Engineer: The target is large ribosomal subunit protein eL33, from the TACK group.

Target sequence: MIRAPGLIISFRRGPRYQYNRQVLIKILDENIPRRSLVGARVEYVDKHGNRYVGRIVRVHGKGWNNVYRAIFYHGLPGQAINSRVVVIKK

Starting minibinder: QQQEEEEEEELERFLEQFFMWVIRGPKYPEELREKLEYYEREARGSPPQYRRILEEIVEFLEEFLEEVERRRQQQQ

A model of the two together, with the target as the first chain:
């Protein structure tokens, strides 16, 4: 089991997605191997205690920047930018 | 090894496109259940590198179906 802290650094913009479900996550632990987190569960809890769940779907770019694309099952509030998340891979 | 990495990247793009397809618009639960059963069978019959991705799809569909049911109960 891998449990790693991450940071939501941006929403991905697309003409077809109005709910801000796609985000870039920077993994804060630099010792985790490239691609090992693909498929991992991502959890974000807002200030009200609401839990948002998503998945890491791919490495963003070449993987040198420790940034991953994640897709959440429901749209995140805009204040999720710069918030901590937990990434869990079994 | 370069060919294996490119193949893995293609599988990751497939995973991303599948997740996007599922969350973009309304789907009937029966449609998603059929996909779940299909990918469960494919995972059992696949080599290890493909099995990993197929199992991620199965786990995603199970969680997504549970989340859809949970949200409907909260909105009723």
């Amino acid at each position: 089991m891998i449990r790693a802290p991450g940071l939501i650094i941006s929403f991905r913009r697309g003409p077809r997605y109005q709910y801000n479900r796609q985000v870039l996550i920077k993994i804060l632990d630099e010792n985790i191997p490239r691609r090992s987190l693909v498929g991992a569960r991502v959890e974000y809890v807002d200030k009200h205690g609401n839990r948002y769940v998503g998945r890491i779907v791919r490495v963003h770019g070449k993987g040198w920047n420790n940034v991953y694309r994640a897709i959440f099952y429901h749209g995140l509030p805009g204040q999720a930018i710069n918030s901590r998340v937990v990434v869990i891979k079994k | 090894q370069q060919q294996e990495e490119e193949e893995e990247e293609e599988l990751e793009r497939f995973l991303e496109q599948f997740f996007m397809w599922v969350i973009r618009g309304p789907k009937y639960p029966e449609e998603l259940r059929e996909k779940l059963e299909y990918y469960e069978r494919e995972a059992r019959g696949s080599p290890p590198q493909y099995r990993r991705i197929l199992e991620e799809i199965v786990e995603f569909l199970e969680e997504f179906l549970e989340e859809v049911e949970r949200r409907r109960q909260q909105q009723q």

Analyst: All structures and binding effects here are computational estimates that experiments would have to confirm.

Engineer: The first mutant is R13W+E59Q+E63W. It also carries R71N. Binder Arg13 lies against target Arg58, Glu59 pairs with target Arg55, Glu63 with target Arg41, Arg55 and Tyr73, and Arg71 hydrogen-bonds to target His74.

Analyst: That is a predicted loss, with no reliable placement of the binder. Removing acids that face arginines may contribute, but the changes can't be separated.

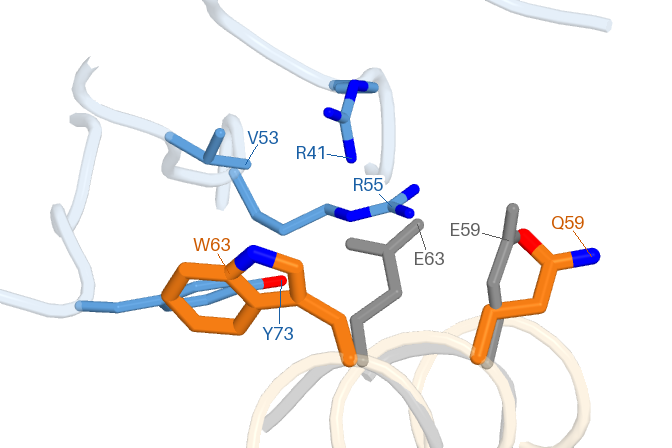
E63W and E59Q near target Arg41, Arg55 and Tyr73, with old side chains gray, new ones orange and target residues blue. Throughout, dashed lines are the polar contacts of just the one model drawn; the text goes by what most predictions agree on, which may be fewer bonds.

Engineer: What about R52I+E67K+R71L? On the binder's third helix, Arg52 has no regular partner, while Glu67 and Arg71 hydrogen-bond to target His74.

Analyst: The calculation disfavors it, and the pose is uncertain. Lysine adds positive charge against an already basic target, which may hurt.

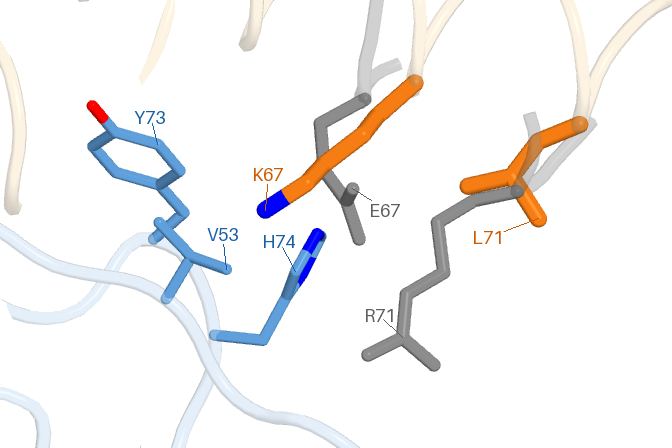
R71L and E67K beside target Tyr73 and His74.

Engineer: Next is E5W+E12I+I23F+E67N. On the first helix, Glu5 pairs with target Arg34 and Arg35, Glu12 meets target Arg35 and Val38, and Ile23 touches target Arg21 and Ile71. Glu67 bonds to target His74.

Analyst: It is predicted to diminish binding, and no dependable complex emerges. The acids facing the target's arginine loop are gone, a plausible cost.

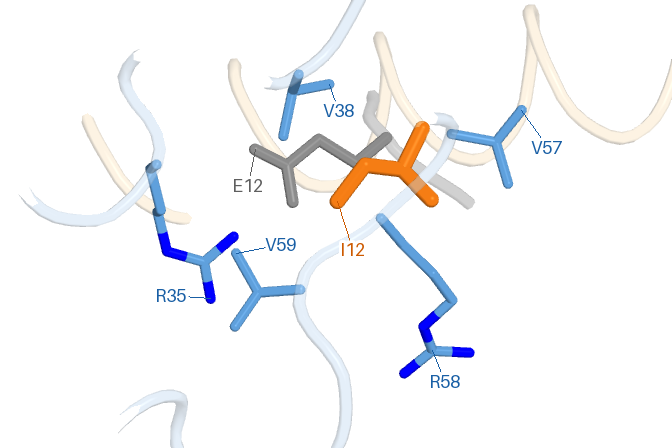
E12I near target Arg35, Val38 and Arg58.

Engineer: And M20R+R52Y+E56Y? Binder Met20 rests on target Gln22 and Ile71, Arg52 is free, and Glu56 touches target Gly39 and pairs with target Lys89.

Analyst: A predicted loss, without a trustworthy pose. Arginine probably suits the greasy surface of target Ile71 poorly, though either tyrosine could also matter.

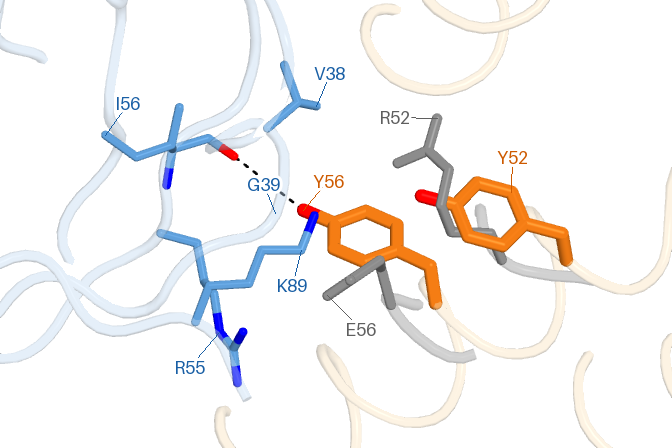
E56Y and R52Y near target Val38, Gly39 and Lys89.

Engineer: E67D+R71Y alters both binder residues that hydrogen-bond to target His74. How does it fare?

Analyst: It is disfavored by the calculation. Aspartate keeps the charge with less reach, but the docking is too uncertain to reveal a cause.

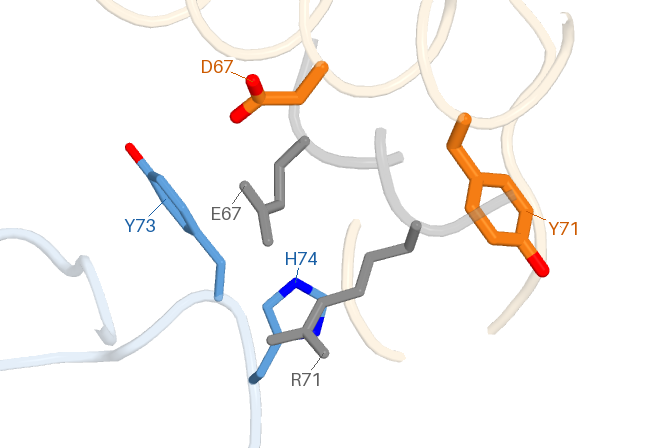
E67D and R71Y beside target Tyr73 and His74.

Engineer: Take E5D+E12V+M20F. Both binder glutamates pair with target Arg35, and Met20 covers target Gln22 and Ile71.

Analyst: Predicted binding falls, and the binder's position is unresolved. Valine cannot replace Glu12's salt bridge, which may be part of the reason.

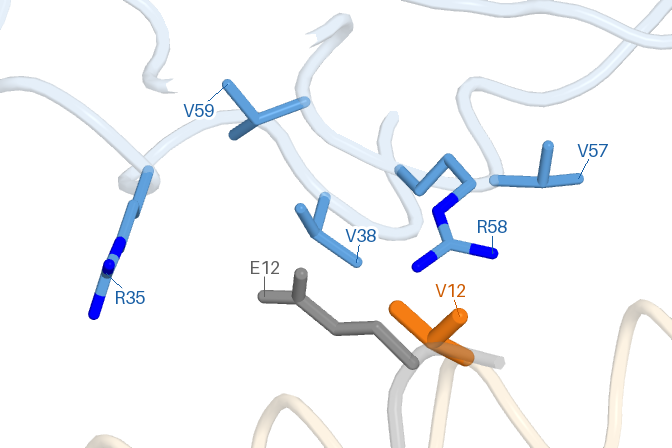
E12V near target Arg35, Val38 and Val59.

Engineer: Now E8Q+R24M+E56G. Binder Glu8 grazes target Arg35, Arg24 has no lasting contact, and Glu56 meets target Gly39 and Lys89.

Analyst: Predicted binding is essentially unchanged, so the starting sequence remains the working design. Gln8 still grazes target Arg35, Met24 reaches target Arg21, and Gly56 has no partner. Either the bridge to target Lys89 is dispensable here or new contacts offset it.

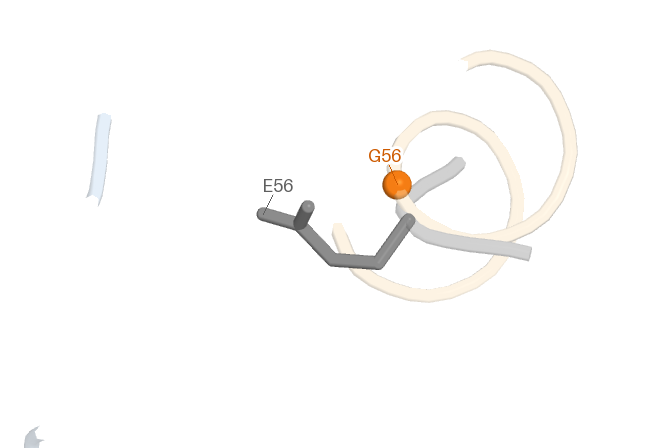
E56G on the binder, with no target residue near enough to draw.

Engineer: What of E12F+E16D+R24Q? Binder Glu12 pairs with target Arg35, Glu16 with target Arg12, Arg58 and Arg69, and Arg24 is unengaged.

Analyst: The calculation disfavors it and offers no convincing pose. Phenylalanine drops a charge, and aspartate may be too short for that arginine cluster.

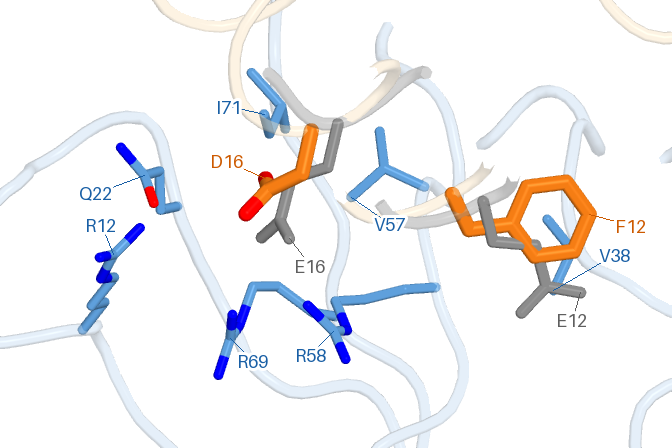
E16D and E12F near target Arg12, Val38, Arg58 and Arg69.

Engineer: Then E16M+F60Q+E67L. Binder Glu16 sits in the same cluster, Phe60 leans on target Tyr73, and Glu67 bonds to target His74.

Analyst: This is a predicted loss, with the arrangement left uncertain. Giving up both Glu16's charge and Phe60's ring may weaken both helices' hold.

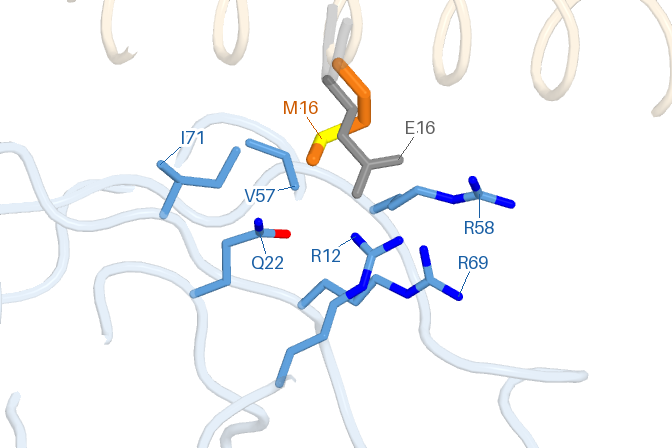
E16M among target Arg12, Arg58 and Arg69.

Engineer: How about E59D+E63D? Both binder glutamates pair with target Arg55, and Glu63 also engages target Arg41 and Tyr73.

Analyst: A large predicted gain, and this becomes the working design. Asp63 keeps those partners. Asp59 retains its salt bridge and adds a backbone hydrogen bond with target Arg55 and a bridge to target Lys90. Shorter acids may let the helix sit closer with less flexibility to give up, though the credit belongs to the pair.

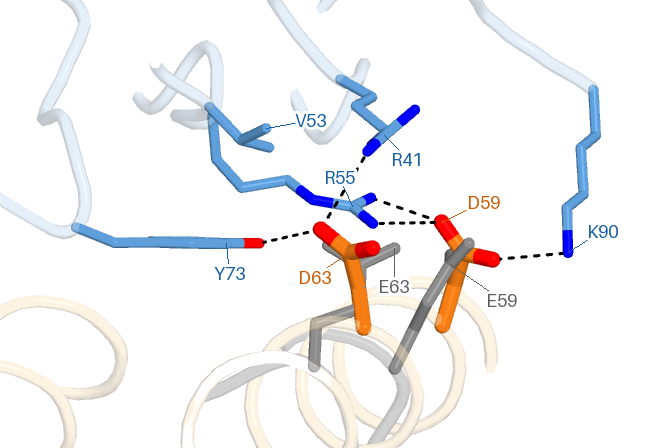
E63D and E59D near target Arg41, Arg55, Tyr73 and Lys90.

Engineer: On that background comes E8Y+F19V+E67Y. Binder Glu8 now lies against target Arg35, Phe19 against target Arg55 and Val57, and Glu67 against target Tyr73 and His74.

Analyst: It is predicted to boost binding greatly, and all its changes join the working design. Tyr8 lies along target Arg35, Val19 meets target Val57 and Ile71, and Tyr67 rests on target Tyr73 without the His74 bond. Binder Leu15 now reaches target Val57, and Phe60 reaches target Arg55. The smaller valine may make room for that closer fit.

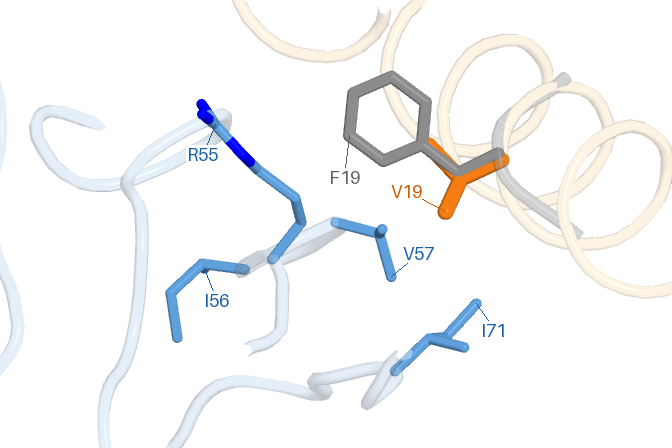
F19V beside target Arg55, Val57 and Ile71.

Engineer: Next, R52W+F60L. Binder Arg52 is near the like-charged target Lys89, and Phe60 spans target Arg55 and Tyr73.

Analyst: The calculation strongly disfavors it. Trp52 finds target Val38, but Leu60 keeps only target Arg55, and Glu12 loses a hydrogen bond to target Val59's backbone. A ring at 60 may be needed to reach target Tyr73, though the tryptophan could share the blame.

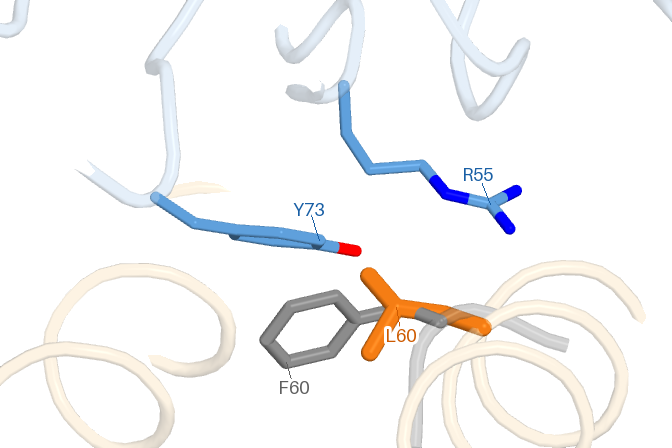
F60L beside target Arg55 and Tyr73.

Engineer: And Y8L+E56I+Y67F? Binder Tyr8 contacts target Arg35, Glu56 target Gly39 and Lys89, and Tyr67 target Tyr73.

Analyst: A large predicted loss, with no credible docking. Every change strips a polar group, but no contacts show which matters.

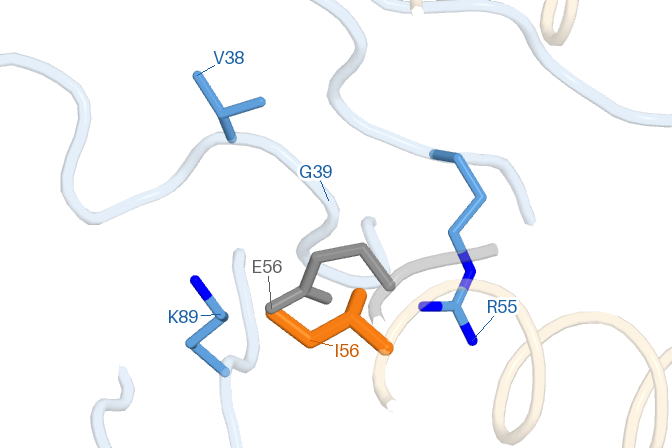
E56I near target Gly39, Arg55 and Lys89.

Engineer: What does M20L+Y67W do? Binder Met20 touches target Gln22 and Ile71, and Tyr67 touches target Tyr73.

Analyst: It is predicted to diminish binding sharply. Leu20 keeps the same partners, while Trp67 trades target Tyr73 for His74. The bulkier ring is the likelier cause, although it isn't isolated.

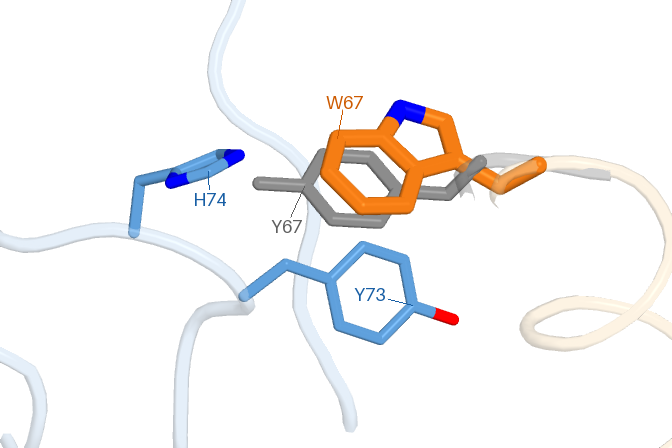
Y67W beside target Tyr73 and His74.

Engineer: Consider Y8T+E12R+L15M. Binder Tyr8 lies on target Arg35 and Leu15 on target Val57. Glu12 engages target Arg35, Val38, Arg58 and the Val59 backbone.

Analyst: The predicted loss is large. The binder shifts, Thr8 and Arg12 disengage, and Met15 only brushes target Gly39. Repulsion between binder Arg12 and the target's arginines is a likely contributor.

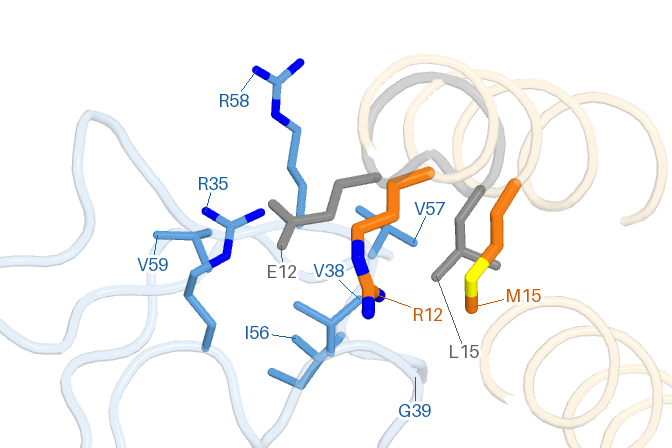
E12R and L15M near target Arg35, Val38, Val57 and Arg58.

Engineer: What about E5K+E9R+E56K? Binder Glu5 and Glu9 pair with target Arg35, and Glu56 with target Lys89.

Analyst: It is heavily disfavored by the calculation, and no pose is dependable. Each reversal places a positive charge opposite another, so repulsion is the natural inference.

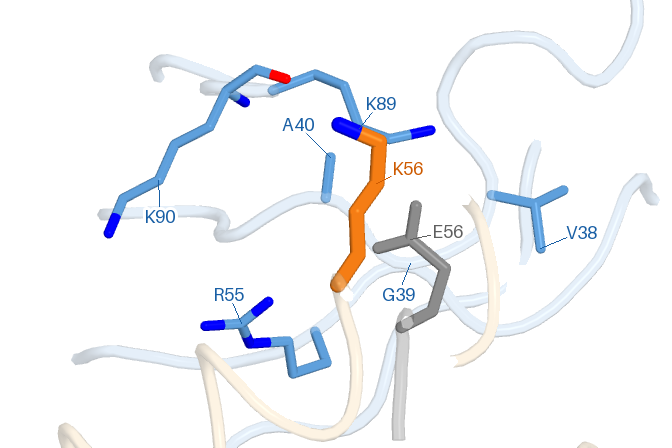
E56K near target Gly39, Lys89 and Lys90.

Engineer: Now E16V+D59E+Y67W. Binder Glu16 pairs with target Arg58 and Arg69, Asp59 with target Arg55 and Lys90, and Tyr67 rests on target Tyr73.

Analyst: A predicted loss. Val16 touches target Val57 and Arg58 but forms no salt bridges, and Glu59 only skims its partners. Trp67 contacts both target Tyr73 and His74. The missing charge pairs probably matter, consistent with a preference for the shorter acid at 59.

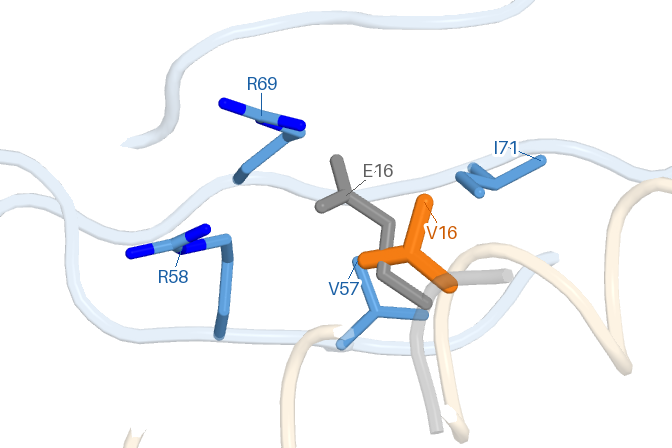
E16V near target Val57, Arg58 and Arg69.

Engineer: How does Q3E+M20L+I23V+R24E fare? Binder Gln3 and Arg24 have no steady partners, Met20 touches target Gln22 and Ile71, and Ile23 touches target Tyr73.

Analyst: The calculation favors it, making it the working design. Leu20 keeps its partners, and Val23 stays on target Tyr73 while adding a backbone hydrogen bond with target Arg21. Glu24 brushes target Arg21 and Gln22, and Glu3 stays free. Extra negative charge may help against this basic surface. Leucine's presence here also points toward Trp67 as the problem in M20L+Y67W.

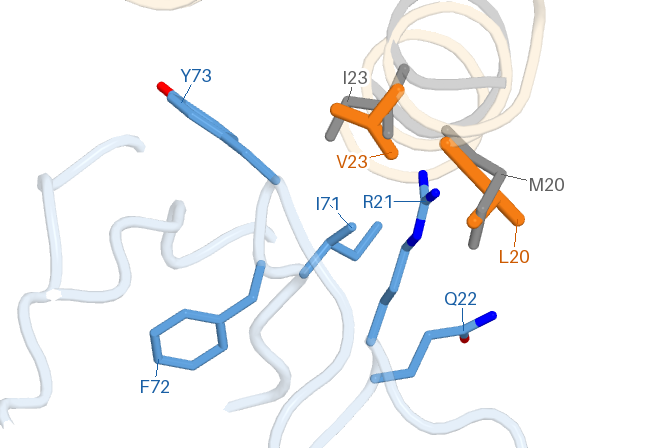
I23V and M20L near target Arg21, Gln22, Ile71 and Tyr73.

Engineer: And E9Y+E56Q? Binder Glu9 now pairs with target Lys62, and Glu56 meets target Gly39 and Lys89.

Analyst: It is predicted to diminish binding greatly. Tyr9 lies on target Arg58, Gln56 keeps only target Gly39, and both salt bridges disappear. Since an earlier mutant tolerates glycine at 56, position 9 or the combined loss of charge may be responsible.

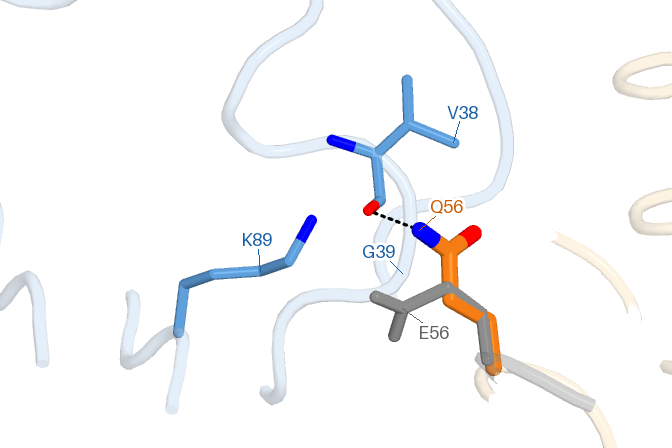
E56Q near target Val38, Gly39 and Lys89.

Engineer: Which design comes out best overall?

Analyst: The one combining Q3E+E8Y+F19V+M20L+I23V+R24E+E59D+E63D+E67Y, with a confidently modelled interface and a large predicted gain over the start.

Its sequence: QQEEEEEYEELERFLEQFVLWVVEGPKYPEELREKLEYYEREARGSPPQYRRILEEIVDFLEDFLEYVERRRQQQQ

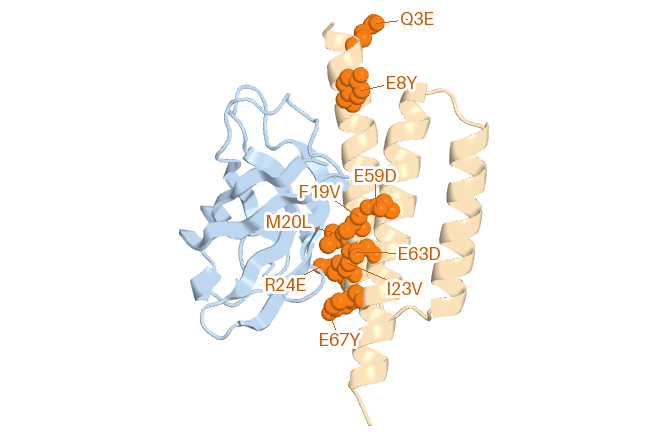
The whole final complex, with the target pale blue, the binder pale orange and side chains that differ from the start as orange spheres.

Engineer: So what does this target want from a binder?

Analyst: The predictions favor acids facing its basic residues, around a compact hydrophobic center. On the first helix, that means binder Glu5 and Glu12 toward target Arg35, Glu9 toward target Lys62, and Glu16 among target Arg12, Arg58 and Arg69. Binder Tyr8 lies along target Arg35, while modest aliphatic side chains at 15, 19, 20 and 23 cover target Val57, Ile71 and Tyr73.

On the third helix, they favor short aspartates at 59 and 63 against target Arg55, with 63 also reaching target Arg41. Binder Phe60, Phe64 and Tyr67 gather around target Tyr73, and Glu56 pairs with target Lys89, though its importance is less certain.

Every mutant combines changes, so these preferences are inferences. The calculations argue against reversing interface acids, replacing Glu12 or Glu16, removing the ring at 60, or exchanging Tyr67 for tryptophan.